Engineer: The target is an HPt domain-containing protein from Burkholderiales.

Target sequence: MTASQPAALLDPEAIRRLRELDPSGGNKLLERVVAAFSNSLDRLLPDLARAREGATPDLAVVRHVSHTLKSSSASLGAMALSARCADIETMVRDGRVDGLSEQLDAMLQDIQQVRAALAALL

Starting binder: MEEEEELEEEELDADDEVFRVLLRRLARIRAELEKAKDPAAAKFLRSKKKKAIEYIVEHFARDDAQ

In silico complex, binder last:
């Protein structure tokens, strides 16, 4: 139904804080942070895909990916993605796997939207 | 009443505290650089600024997967 989210997908306060620390853009702070987040995704997402290939998911990998993205997405103001990552981390830490695949699919959709929103800032 | 803003701030901070510390360090270095009149002090502060920015960027690279 809805293919994209409005500008609230990234908390504008979080982005504003980064811009204010490099107001001239001379250090390319925002660009470098966005690139670092994208590079982290490029490493984490293949790991997650491999963790999901078996009949039972590799929960240590799922926990690592969700923990890492909880922090990095919150830092960029992607608060819905961060909250989902926190929920997934809690599920896995508690040993619960019911509904995990659906949560991971939703996380991947959130990630796609966040990547697009970050690219638009540049 | 503004207590709701405080609650939102606390919900954001569990794993984000390191990032906010790094941002505050950069802001402090920028403020000192703005006041610096001695060229040697300014050069030192620009080096610290570069390192502070690197730490912020590296925050997103810490997934350390092999």
């Amino acid at each position: 139904m809805t293919a994209s989210q409005p500008a609230a997908l990234l908390d504008p306060e979080a982005i504003r804080r980064l811009r204010e620390l490099d107001p001239s853009g001379g250090n390319k702070l925002l660009e470098r942070v966005v690139a670092a987040f994208s590079n982290s995704l490029d490493r984490l997402l293949p790991d997650l895909a491999r963790a999901r290939e078996g009949a039972t998911p590799d929960l240590a990998v799922v926990r690592h990916v969700s923990h890492t993205l909880k922090s990095s997405s919150a830092s960029l103001g992607a608060m819905a993605l961060s909250a989902r990552c926190a929920d997934i981390e809690t599920m896995v830490r508690d040993g619960r796997v019911d509904g995990l695949s659906e949560q991971l699919d939703a996380m991947l959709q959130d990630i796609q939207q966040v990547r697009a929103a970050l690219a638009a800032l540049l | 009443m503004e207590e709701e803003e405080e609650l939102e701030e606390e919900e954001l901070d569990a794993d984000d505290e390191v990032f906010r510390v790094l941002l505050r360090r950069l802001a402090r270095i920028r403020a000192e650089l703005e006041k610096a009149k001695d060229p040697a002090a300014a050069k030192f502060l620009r080096s610290k600024k570069k390192k502070a920015i690197e730490y912020i960027v590296e925050h997103f690279a810490r997934d350390d997967a092999q």

Analyst: All the structures and binding outcomes here come from a model, and none is a measurement.

Engineer: Is the predicted effect of D15T/L23Q on affinity positive, negative, or null?

Analyst: Negative. Both positions lie in the binder's second helix. Asp15 rests against target Ser71, which threonine only grazes. Gln23 keeps leucine's contact with target Leu21, but a polar amide probably suits that greasy neighbour less well. The starting design remains the running best.

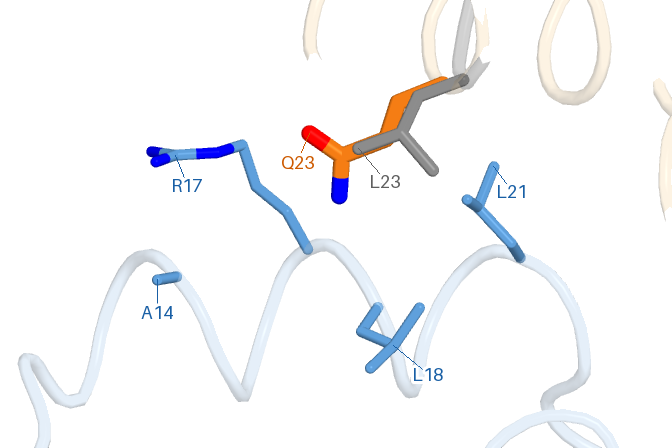
L23Q beside target Leu18 and Leu21, with the old side chain gray, the new one orange and the target's residues blue. Throughout, dashed lines are the polar contacts of just the one model drawn; some don't hold up in repeat predictions, and the text doesn't count them.

Engineer: Does L23W/L26E make the modelled binder stickier?

Analyst: No, far less sticky, and the model cannot place it reliably. Both original leucines lean on target Leu21. Bulk at 23 or charge at 26 could spoil that hydrophobic patch.

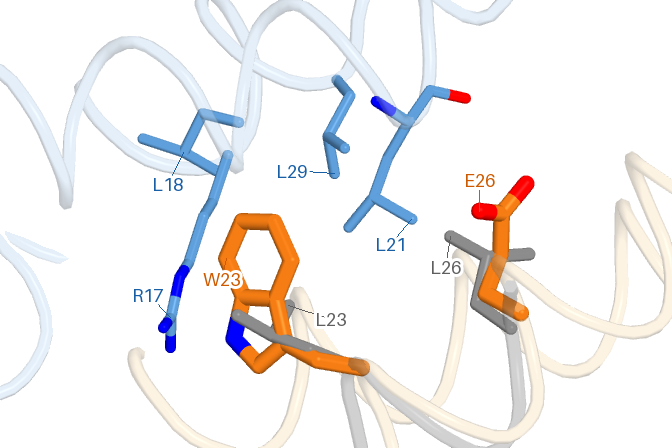
L23W/L26E near target Leu18, Leu21 and Leu29.

Engineer: For L26A/F60Y, which way does predicted binding move?

Analyst: Sharply downward, with no dependable pose. Alanine shortens the side chain that meets target Leu21. Phe60, in the binder's third helix, sits among target Val33, Ala36, Ser72, Ser75 and Leu76, where tyrosine's hydroxyl may be hard to accommodate. Either could be responsible.

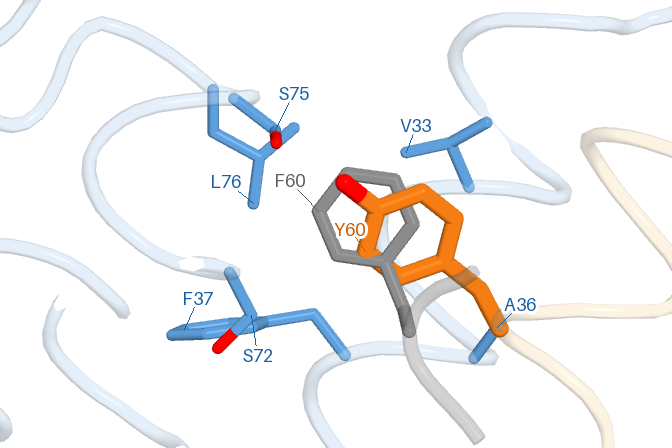
F60Y among target Val33, Ala36, Phe37 and Leu76.

Engineer: Is F60L/A61N predicted to have a positive, negative, or null effect?

Analyst: Positive, so this becomes the running best. Leu60 keeps only target Val33 and Ser72 from the ring's contacts. However, where Ala61 has no lasting partner, Asn61 touches target Ala36 and hydrogen-bonds to target Arg43, with a backbone bond too. Those additions plausibly outweigh the lost packing.

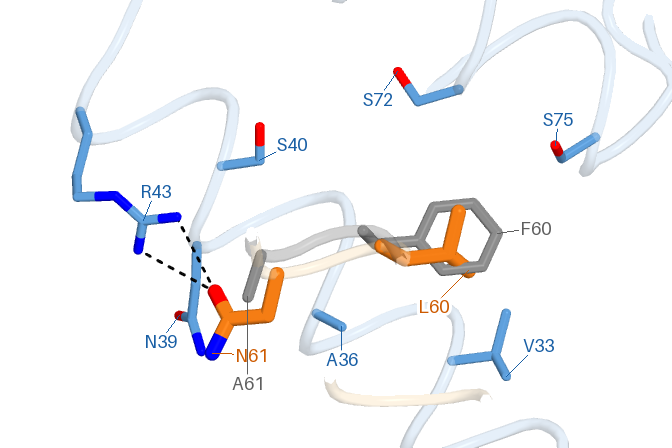
F60L/A61N with target Val33, Ala36, Arg43 and Ser72.

Engineer: Is E54K/D64E expected to make it stickier?

Analyst: No, less sticky. Binder position 54 skims target Arg32 either way, but lysine brings like charges together. In the binder's final loop, Asp64 brushes target Arg43 and His64, while glutamate brushes only the histidine. Such faint contacts leave the cause uncertain.

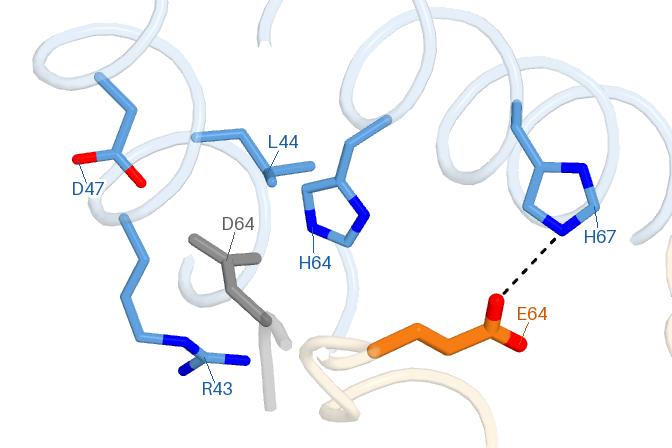
D64E near target Arg43 and His64.

Engineer: In which direction does L26H/E54R shift computed binding?

Analyst: Steeply downward, and the binder's placement becomes uncertain. Histidine puts a polar ring where leucine meets target Leu21, and arginine again puts positive charge near target Arg32. Both are plausible liabilities.

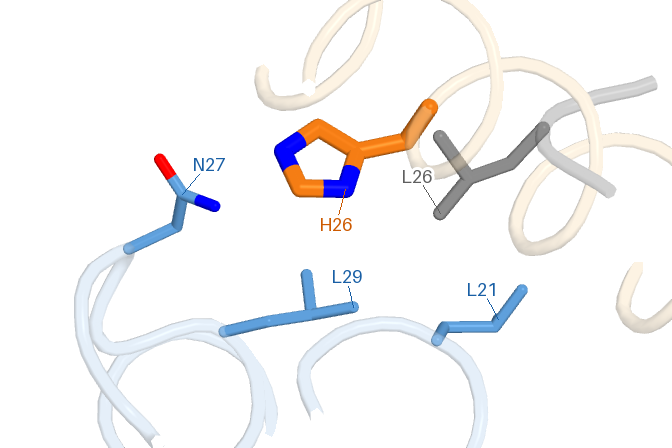
L26H near target Leu21, Asn27 and Leu29.

Engineer: What about the predicted effect of D16E/F19Y: positive, negative, or null?

Analyst: Positive, and both replacements join the running best. In the second helix, Asp16 hydrogen-bonds to target Ser71, whereas the longer Glu16 lies against target Ala74. Tyr19 stays on target Ser75, as phenylalanine does. Its hydroxyl may suit that polar surface, but the contacts don't clearly explain the gain.

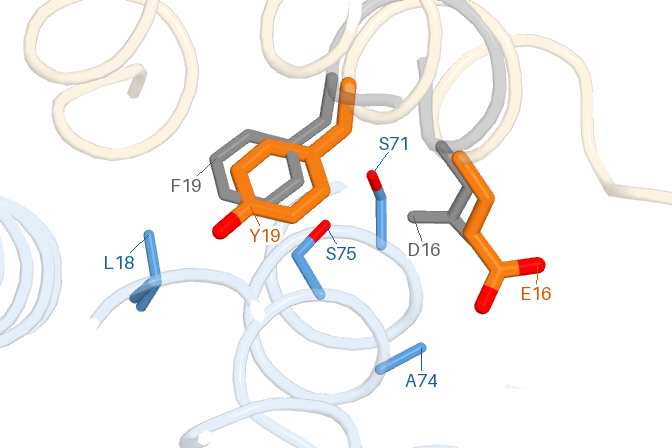
D16E/F19Y beside target Ser71, Ala74 and Ser75.

Engineer: Does the model find L26R/R62N stickier?

Analyst: No, much less sticky, without a trustworthy pose. Arginine brings charge to the hydrophobic contact with target Leu21. Asparagine shortens the binder's loop residue Arg62, which lightly touches target Ser40, Arg43, Thr68 and Ser71. Every design that replaces Leu26 so far fares badly, though always with a second replacement.

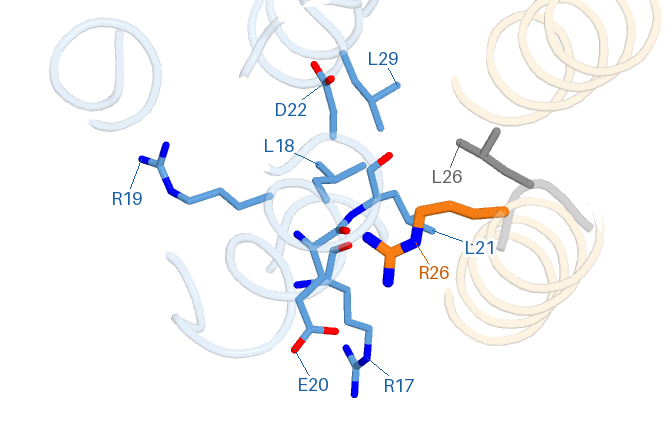
L26R laid onto the earlier design's pose, near target Leu21 and Leu29.

Engineer: For F44R/N61L, what is the direction of any predicted change?

Analyst: Strongly downward, with no reliable placement. Leucine cannot make Asn61's side-chain hydrogen bond to target Arg43. Phe44, in the third helix, has no persistent target contact, but arginine there might disturb the binder's own fold.

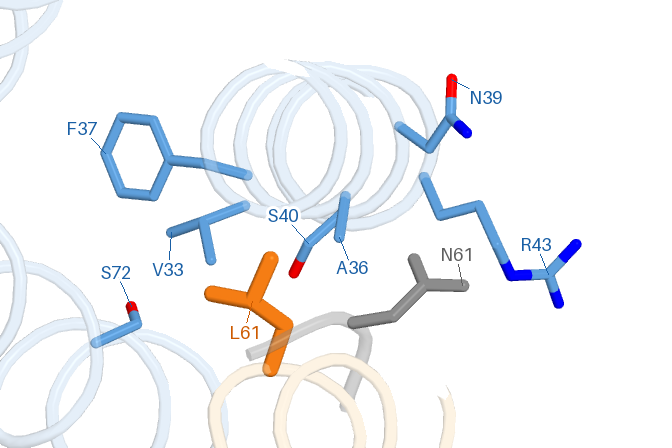
N61L near target Ala36, Ser40 and Arg43.

Engineer: Is the computed effect of I53L/E54L positive, negative, or null?

Analyst: Very negative, and no pose is convincing. The third helix's Ile53 nestles against target Asn27 and Leu29, and leucine's different branching may fit poorly. Leu54 also removes the acid near target Arg32. The size of the loss is hard to explain from these contacts.

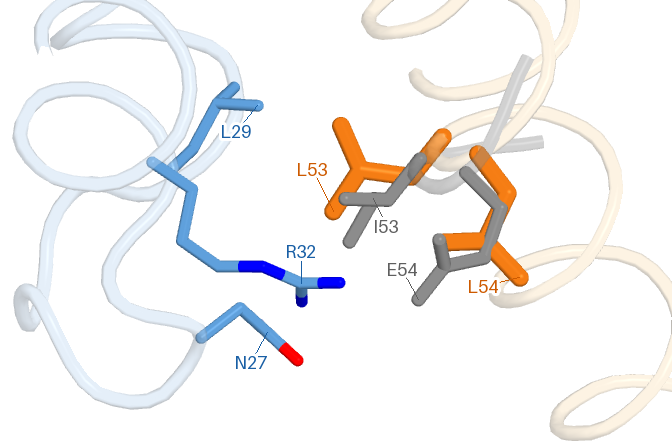
I53L/E54L laid onto the earlier design's pose, with target Asn27, Leu29 and Arg32.

Engineer: Should E16M/H59N make it stickier, going by the prediction?

Analyst: No, far less sticky, and the model settles on no clear arrangement. Methionine removes the charge from Glu16, which lies on target Ala74. His59, in the third helix, hydrogen-bonds to target Ser75 in the starting design but has no regular partner in the running best. The contacts offer little explanation.

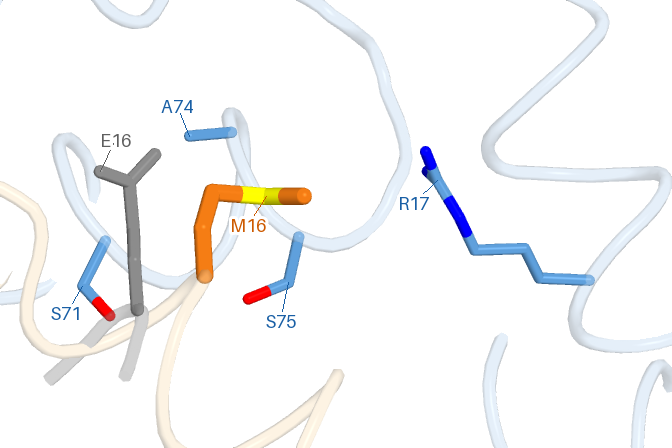
E16M laid onto the earlier design's pose, near target Ser71, Ala74 and Ser75.

Engineer: Which way does K49E/I53K take modelled binding?

Analyst: A long way downward, leaving the pose in doubt. Binder Lys49 only skirts target Asn27, so reversing its charge may matter less than putting lysine in Ile53's place against target Asn27 and Leu29. With the leucine design, this hints that isoleucine's shape matters, though neither design isolates it.

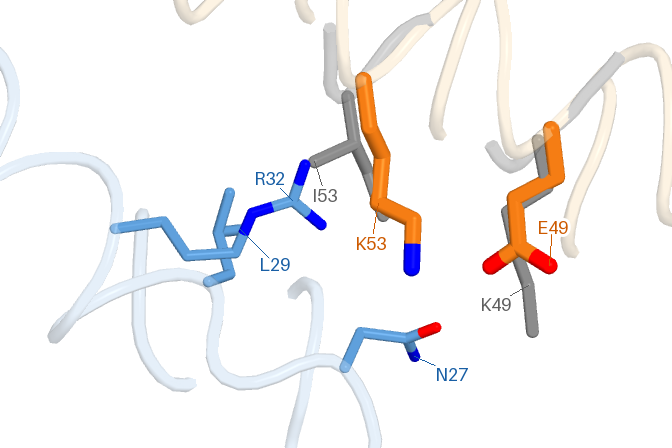
K49E/I53K laid onto the earlier design's pose, with target Asn27, Leu29 and Arg32.

Engineer: For E16R/A27P, is the expected effect positive, negative, or null?

Analyst: Strongly negative, with no credible pose. Arginine reverses the binder's charge beside target Ala74. Ala27 has only a glancing contact with target Leu21, but proline there lacks a backbone NH and could kink the second helix.

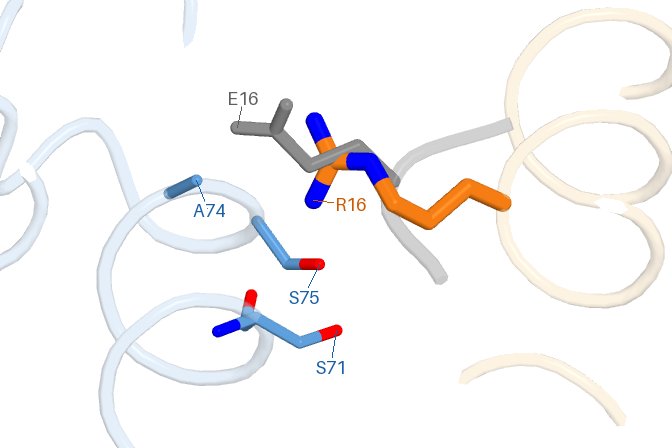
E16R near target Ser71, Ala74 and Ser75.

Engineer: Is H59W/L60F predicted to be stickier?

Analyst: Yes, stickier, and it becomes the running best. Unlike the unengaged histidine, Trp59 spreads across target Ser71, Ser72 and Ser75. The restored Phe60 keeps target Val33 and Ser72 and adds Ala36, Phe37 and Leu76. The two rings probably fill this surface more completely.

Elsewhere, binder Glu16 now meets target Ser71, and binder Arg62 hydrogen-bonds to that serine and the backbone of target Thr68. In exchange, binder Ile53 leaves target Leu29, and binder Asn61 loses its contact with target Ala36 and its backbone bond to target Arg43.

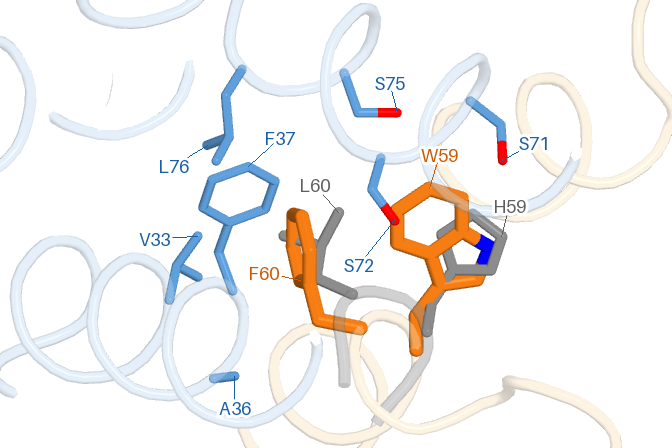
H59W/L60F against target Val33, Phe37, Ser71, Ser72, Ser75 and Leu76.

Engineer: For R30F/V57L, in which direction does predicted binding go?

Analyst: Downward. Arg30, in the second helix, hydrogen-bonds to the backbone of target Glu20 and Leu21 and lies against Leu21 and Pro23. Phenylalanine keeps only the Leu21 packing. In the third helix, Leu57 extends valine's contact with target Arg32 to Val33 and Ala36. Binder Lys49, Ile53 and Phe60 also gain contacts, so the lost hydrogen bonds may outweigh all these additions.

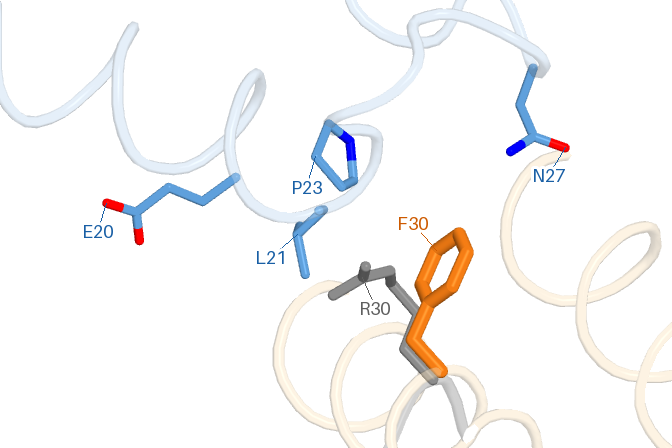
R30F beside target Glu20, Leu21 and Pro23.

Engineer: Is the modelled effect of E10L/A31R positive, negative, or null?

Analyst: Essentially null, so the running best stands. These positions, in the binder's first and second helices, have no sustained target contact before or after. Binder Asp63 loses its salt bridge to target Arg43 and its contact with target Leu44, without evident cost.

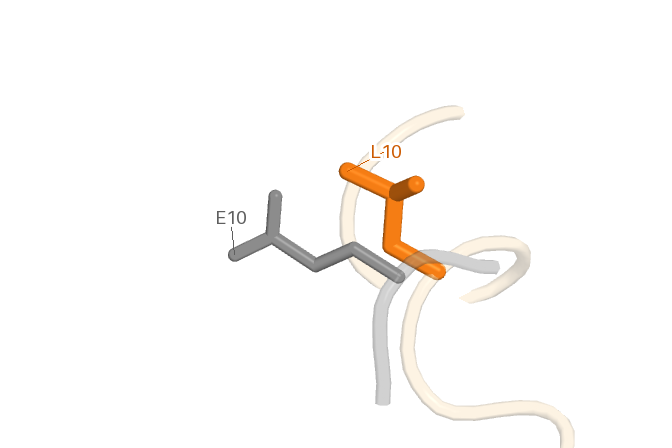
E10L, with no target residue close enough to be drawn.

Engineer: Does Y19R/L23W make the binder stickier in the model?

Analyst: No, less sticky. Arg19 keeps tyrosine's contact with target Ser75, and Trp23 reaches beyond target Leu21 to Leu18 and Ser75. Binder Lys49 gains a salt bridge to target Asp22, and binder Ile53 regains target Leu29. But binder Glu16 and Arg62 lose their links to target Ser71, and binder Arg30 loses its bond to the target's Leu21 backbone.

The bulky tryptophan may shift the binder off those contacts. Still, a pose survives, which points to L26E as the likelier culprit in L23W/L26E.

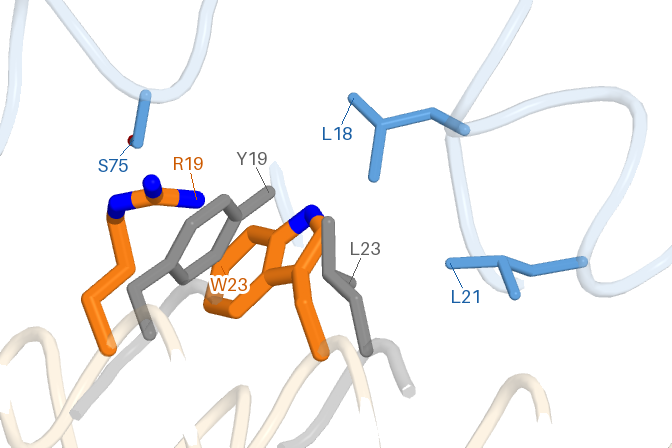
Y19R/L23W beside target Leu18, Leu21 and Ser75.

Engineer: Which design is best overall?

Analyst: The one from H59W/L60F. Relative to the start it carries D16E/F19Y/H59W/A61N, with Phe60 restored. Its predicted binding is far better, and its modelled interface is confident.

Final binder: MEEEEELEEEELDADEEVYRVLLRRLARIRAELEKAKDPAAAKFLRSKKKKAIEYIVEWFNRDDAQ

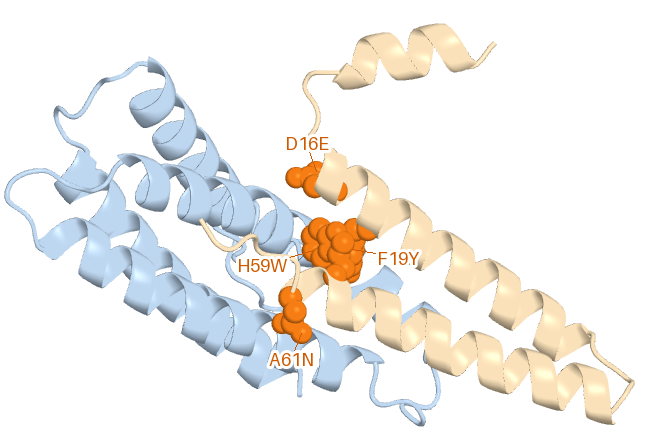
The final complex, with the target pale blue, the binder pale orange and the side chains that differ from the start as orange spheres.

Engineer: What does this target want from a binder?

Analyst: The predictions favor hydrophobic packing edged by polar contacts, though paired replacements make each position's share an inference. On the binder's second helix, they favor Leu23 and Leu26 against target Leu21, with Arg30 bonding to the nearby target backbone. An acid at 16 and tyrosine at 19 suit target Ser71 and Ser75.

On the third helix, they favor large aromatics: Trp59 over the target's serines, and Phe60 among target Val33, Ala36, Phe37 and Leu76. Binder Ile53 meets target Asn27, while binder Val57 and Glu54 engage target Arg32, the acid through a salt bridge. Binder Asn61 and Asp63 pair with target Arg43, and binder Arg62 bonds to target Thr68, Ser71 and Ser72.

The predictions argue against replacing binder Leu26 or Ile53, removing the acids at 16 and 54, or putting proline in the second helix. They also disfavor trading the hydrogen bonds of binder Arg30 or Asn61 for hydrophobic bulk, since extra packing alone does not guarantee better predicted binding.